# Binding a strand edge and its neighboring helix on an ACT domain

The edge of a β-sheet offers backbone groups that need precisely aligned hydrogen-bond partners, while the hydrophobic side chains beside it need a cover of the right shape. How can one small protein supply both? That was the problem facing an 82-residue minibinder against the ACT domain of SACOL1698, a UPF0735 protein from Staphylococcus aureus. All structures and effects on binding here were computed, not measured.

Target sequence: TLILYVTDIVGMLARVLDVISKLELSVLTIHQSIPMEEKATITLSLNAKSKETSVEDVIGALRNLDYVSKVELISM

Starting binder: SRPRYRLRLFPGADPYDVAYALAFLARQLGGGELIVSQRRYARRVLRRLPEIAPPEEREYLARALEVLRELERRGRVRWEDR

Co-folded model of the target and the binder:
Amino acid sequence: TLILYVTDIVGMLARVLDVISKLELSVLTIHQSIPMEEKATITLSLNAKSKETSVEDVIGALRNLDYVSKVELISM
Amino acid sequence: SRPRYRLRLFPGADPYDVAYALAFLARQLGGGELIVSQRRYARRVLRRLPEIAPPEEREYLARALEVLRELERRGRVRWEDR
């Protein structure tokens, strides 16, 4: 499970998913929290068969996006 | 068993984000089921999609929505009120 902390929620989910679509990573659950003080989370549950190297690539790419302040990997 | 894909959104989520996420999940659904929260809000977003889609994304989203409607007709989409 990946948790993305974002500082501007409008359009961020689409940008995040665009990054993921370009990598071989399967996503089962997408959860977008209600923003508080313009901060929010996007939580992604990954397919159990996702390769760790593909996950590492996605995390790096997501951390490079504007307005993404933190990316945490909780579990896989 | 069939995988289940889930989109959990809040009322008032950006309509483009919602449409993109639905398109994203519909494309990877395969033989699975799609579960979408906030039924009333999500359906309202889909009804307005032609008005909100950026010009460069209109064809992509339109094609994805056709897939989503077909999945819905086949009983592959479950809508939840919450």

In the starting model, the binder's first strand paired with target L28, I30 and Q32, and its first helix lay against the target helix carrying L13, A14 and L17. Each variant was made by mutating the running best.

## The paired strand and its flanks

We begin on the binder's first strand, with Y5→V and L7→F. Y5 had rested against target V27 and L28, and L7 against I30. The variant scored slightly above the start and became the running best. V5 kept only L28, but F7 reached target L13 as well as I30, so the ring may have better filled the space between the target's strand and helix.

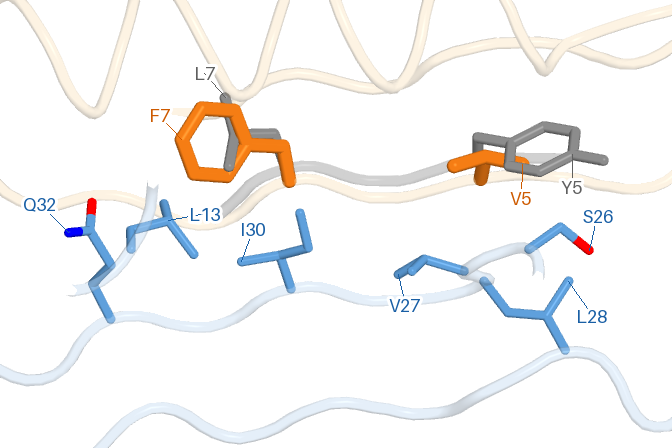
Y5→V and L7→F near target L13, V27, L28 and I30, with old side chains gray, new ones orange and target residues blue. Only one of the repeated predictions is pictured each time, with dashes for its possible hydrogen bonds; only those that persist from model to model count as bonds in the text.

Next came P3→R, R8→E, F10→Y and L71→A. R8 had paired with the target backbone and touched H31, F10 had covered target Q32 through P35, and the other two had no lasting contact. This was a better predicted binder, and all four were kept. R3 now touched target L28, while E8 and Y10 preserved the old contacts. That addition may have helped, though no mutation was isolated.

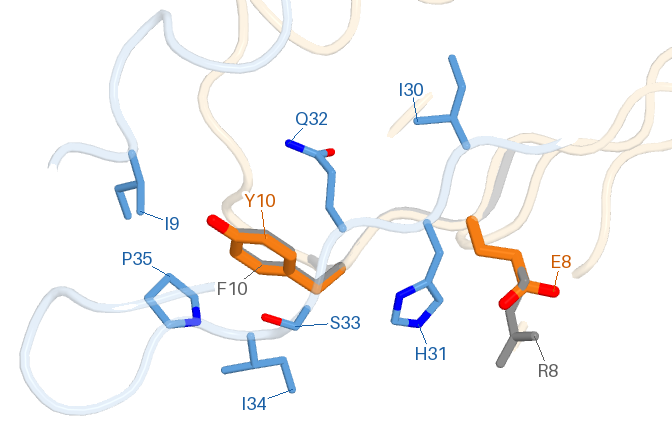
F10→Y and R8→E beside target I9 and I30 through P35.

Consider R6→Y, E8→Q, D14→L and Q28→W. R6 and E8 had paired with the target strand, D14 had touched target V10, and Q28 had hydrogen-bonded to the backbone of target V27. The set was predicted to be very harmful and was dropped. The binder could no longer be placed reliably, perhaps because tryptophan fitted poorly where a slender amide had been.

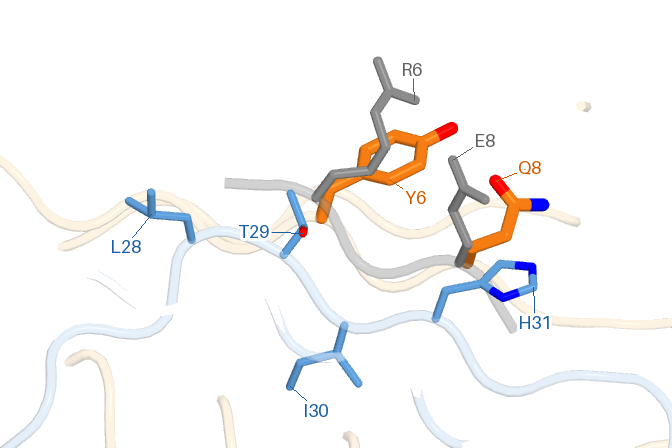
E8→Q and R6→Y along target L28 through H31.

## The helix face and nearby loops

A21→M, on its own, changed a first-helix residue that only grazed target L13, L17 and I30. It was predicted to destabilize the complex severely, so alanine stayed. No convincing arrangement emerged. Methionine suits such greasy neighbors chemically, but there was probably no room for it.

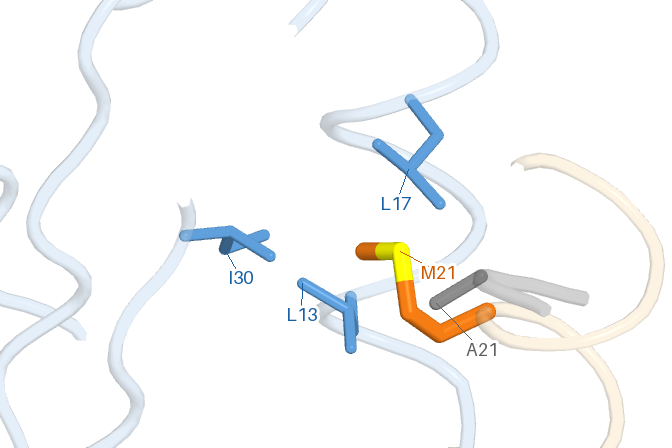
A21→M among target L13, L17 and I30.

What about F7→L with F24→E? F7 had contacted target L13, I30 and Q32, and F24, on the helix, had covered target L17, S21 and V27. The pair scored far below the running best, with no dependable binding mode. Since leucine had served at position 7 in the starting design, suspicion fell on placing a charge against a largely hydrophobic patch.

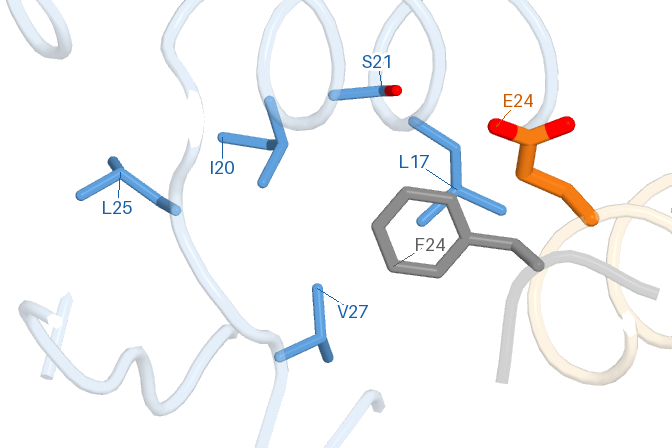
F24→E facing target L17, I20, S21 and V27.

Another variant combined V5→Y, L9→P and Y20→K. V5 had touched target L28, L9 had brushed Q32, and Y20 had leaned on A14 and L17. The combination was computed to be favorable and became the running best. Y5 regained target V27, K20 formed a salt bridge with target D18, and P9 stayed peripheral. Binder E8 also gained a hydrogen bond to target H31, so both packing and polar contacts may have contributed.

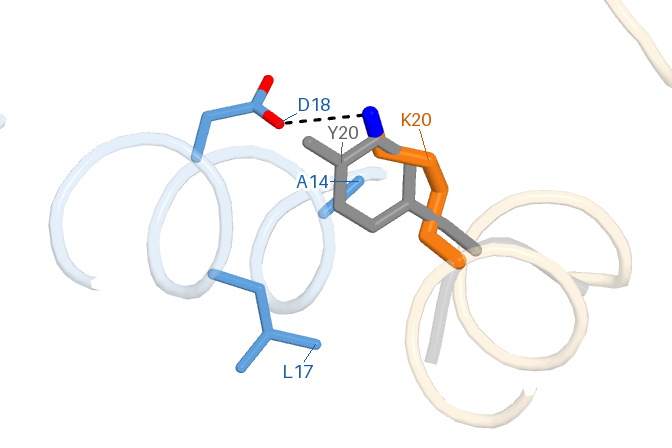
Y20→K beside target A14, L17 and D18.

Then came F7→V, Y10→T and D14→R. F7 had bridged target L13 and I30; in the following loop, Y10 had covered target I9 and Q32 through P35, and D14 had met V10. The result was a far poorer predicted binder, of uncertain placement, and was set aside. Short, branched side chains plausibly could not cover what two rings had.

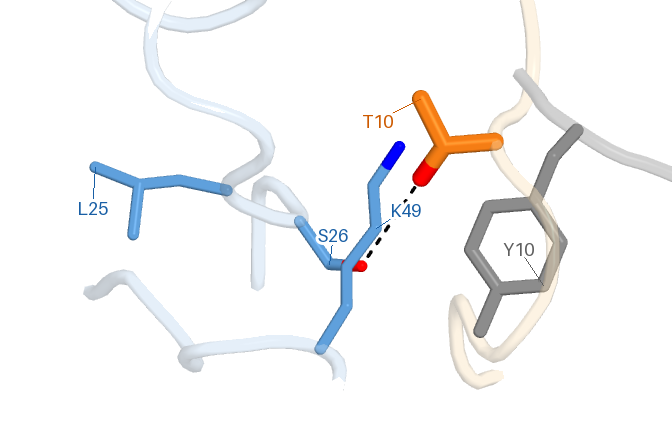
Y10→T near target L25, S26 and K49, with the earlier binder overlaid on the variant's pose.

Now take S1→W, R3→D, F24→V and Q28→V. S1 had been free of the target, and R3 had skimmed its L28 and N47. F24 had covered target L17, I20, S21 and V27, while Q28 had hydrogen-bonded to S26 and V27. These mutations were computed to be highly unfavorable and were discarded. The model offered no trustworthy contacts, but valine probably lacked the ring's reach, and it cannot make glutamine's side-chain hydrogen bonds.

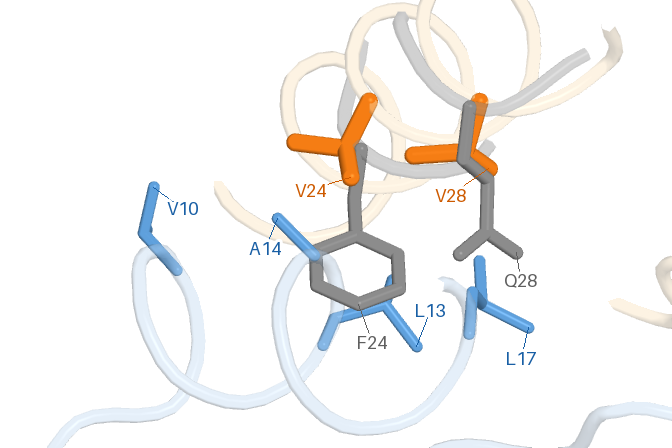
F24→V and Q28→V near target V10, L13, A14 and L17, with the earlier binder overlaid on the variant's pose.

## The rim, the helix and the scaffold behind it

Of the residues changed by D14→S, R39→K and R82→Q, only D14 had touched the target, at V10. The trio was predicted to be slightly helpful and was carried forward. S14 kept that contact, and binder Y10 gained a hydrogen bond to target D8. Perhaps the loop settled differently, though the cause was unclear.

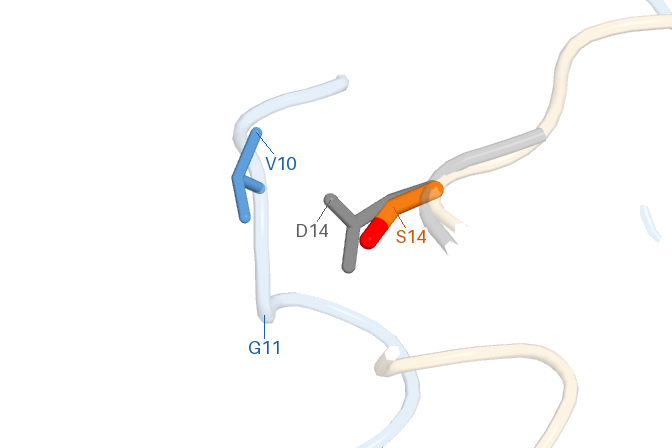
D14→S next to target V10 and G11.

A23→L, L49→V and A64→N altered one residue in each binder helix, none in steady contact with the target. The variant scored far below the running best and found no reliable position on the target. Contacts did not explain this; the binder's own fold may have been disturbed.

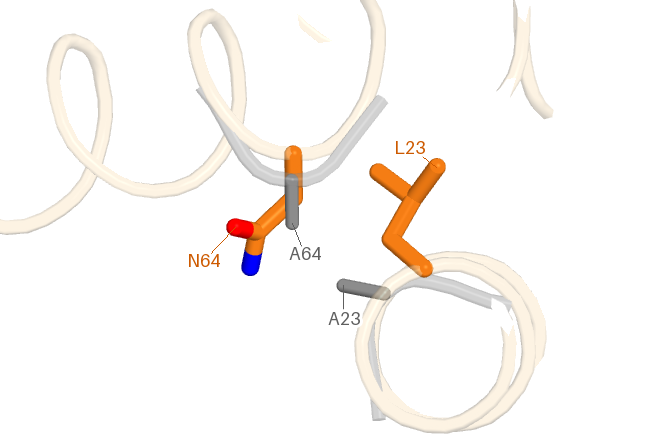
A23→L and A64→N, with the earlier binder overlaid on the variant's pose and no target residue nearby.

Back at the interface, we have Y10→D, F24→N and Q28→Y. Y10 had engaged target D8 and Q32 through P35, F24 the patch around target L17, and Q28 the backbone of target V27. Together they were predicted to destabilize the complex greatly, and none was kept. The docking became uncertain, plausibly because small polar groups had replaced two broad packing surfaces.

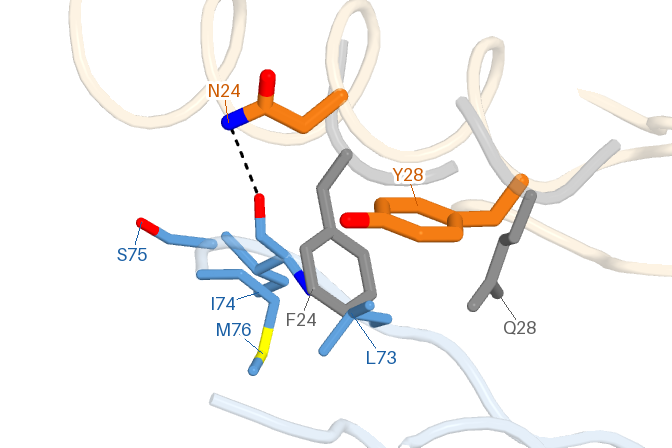
F24→N and Q28→Y near target L73 through M76, with the earlier binder overlaid on the variant's pose.

L22→I and E66→R changed residues in the first and third helices that had no regular target partner. They were predicted to be harmless but no improvement, so the running best stood. Neither new side chain engaged the target, and contact shifts elsewhere apparently mattered little overall.

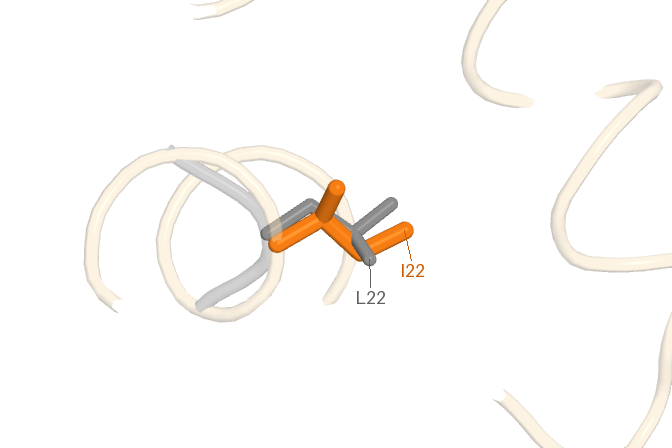
L22→I, with no target residue close enough to draw.

The next variant carried F7→L, D17→E and Q28→R. F7 had touched target L13 and I30, Q28 had bonded to target V27, and D17 had hydrogen-bonded to the backbone of target G11, L13 and A14. This was a much poorer predicted binder, lacking a credible pose, and was rejected. Aspartate is well suited to capping the exposed amides where a helix begins, and glutamate's extra carbon may have spoiled that geometry, although the other mutations could share the blame.

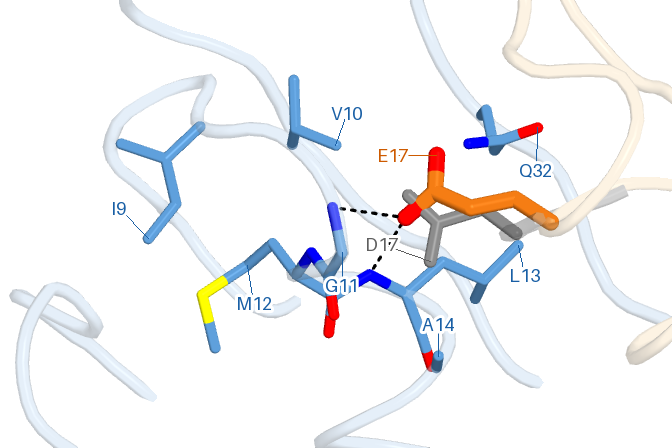
D17→E beside target I9 through A14 and Q32.

Y41→L changed a single second-helix residue with no persistent target contact. It scored above the running best and took its place. L41 did not engage the target either, so contacts left the gain unexplained; an effect on the binder's internal packing was one possibility.

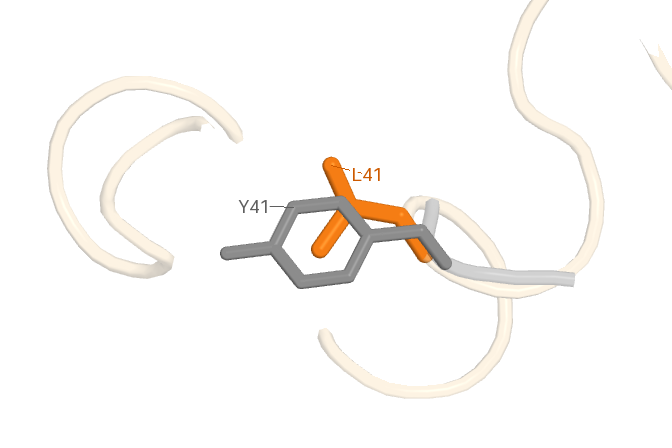
Y41→L, with no target residue close enough to draw.

## Across the helix and strand

K20→Y and L25→V both lay on the first helix, where K20 had paired with target D18 and binder L25 had rested on target I30. The variant scored about level with the running best, which was retained. Y20 hydrogen-bonded to D18 and touched target A14 and L17, while V25 scarcely reached I30. The gains and losses may have canceled.

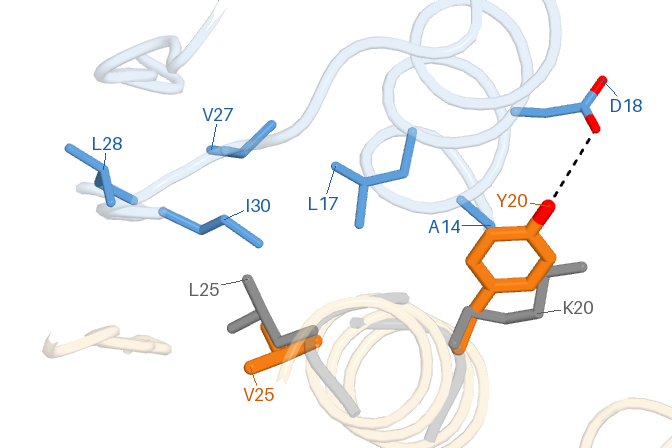
K20→Y and L25→V near target A14, L17, D18 and I30.

K20→Y was also tried with E8→R, replacing the partners of target D18 and H31, respectively. This pair was computed to be roughly neutral and was not adopted. R8 lost the hydrogen bond to H31 but preserved the backbone pairing, and Y20 again bonded to D18. The salt bridge therefore seemed replaceable.

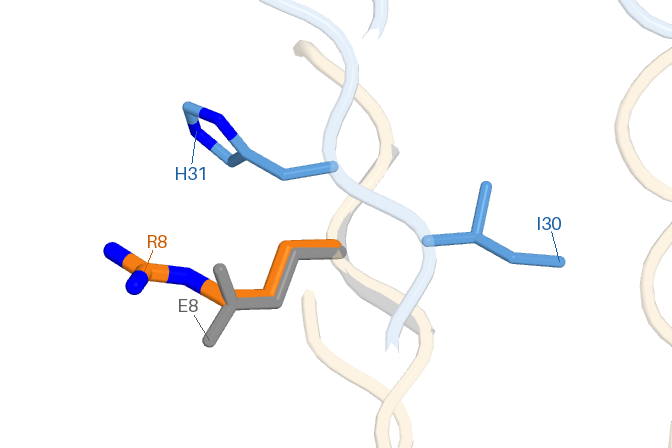
E8→R beside target I30 and H31.

Now consider R3→Y, R6→W and F24→Y. R3 had sat near the like charge of target K49, R6 had paired with the target strand and touched T29, and F24 had covered the patch around target L17. The set was predicted to be harmless, without benefit, and the running best remained. Y3 touched target L28 and N47, and W6 kept arginine's contacts. Y24 retained most of the packing and bonded to the backbone of target L25 and V27, perhaps offsetting the bonds lost from binder Q28 to V27 and from binder E8 to H31.

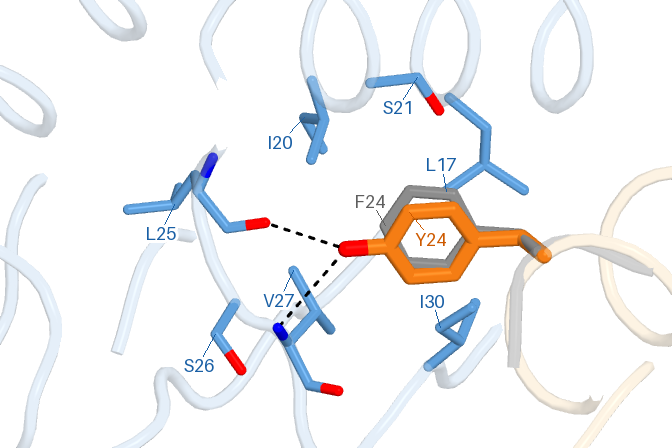
F24→Y among target L17, I20, S21, L25 and V27.

## The whole interface

The overall best was the variant that introduced Y41→L, a far better predicted binder than the start, with a confidently modeled interface. It also carried P3→R, L7→F, R8→E, L9→P, F10→Y, D14→S, Y20→K, R39→K, L71→A and R82→Q.

Final binder: SRRRYRFEPYPGASPYDVAKALAFLARQLGGGELIVSQKRLARRVLRRLPEIAPPEEREYLARALEVLREAERRGRVRWEDQ

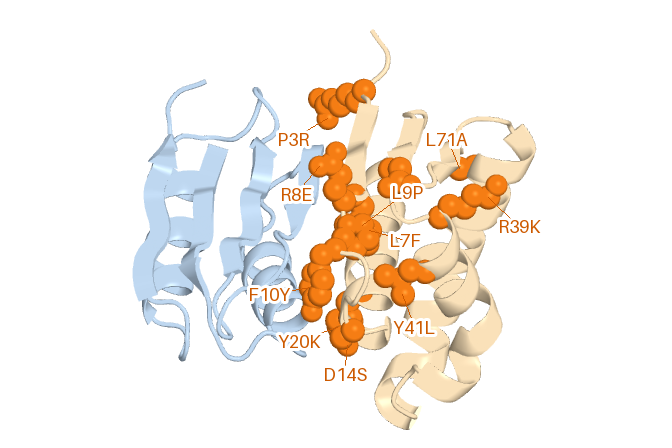
The final complex, with the target pale blue, the binder pale orange and side chains that differ from the start as orange spheres.

So what did this target want? The predictions favored backbone pairing through binder positions 6 and 8, where side chains could vary, supported by aromatic rings: at 7 against target L13 and I30, at 10 along target Q32 through P35, and at 24 over target L17, I20 and V27. On the binder helix, they favored aspartate at 17 to cap the target helix, a small alanine at 21, and either lysine or tyrosine at 20 to meet target D18. Glutamine was the safest choice at 28, although it was never mutated alone and its bond to V27 appeared replaceable.

The clearest thing to avoid was bulk at binder position 21. On evidence from combined mutations, the predictions also argued against trading the three rings for small or charged side chains, and against assuming that residues away from the interface are free to change.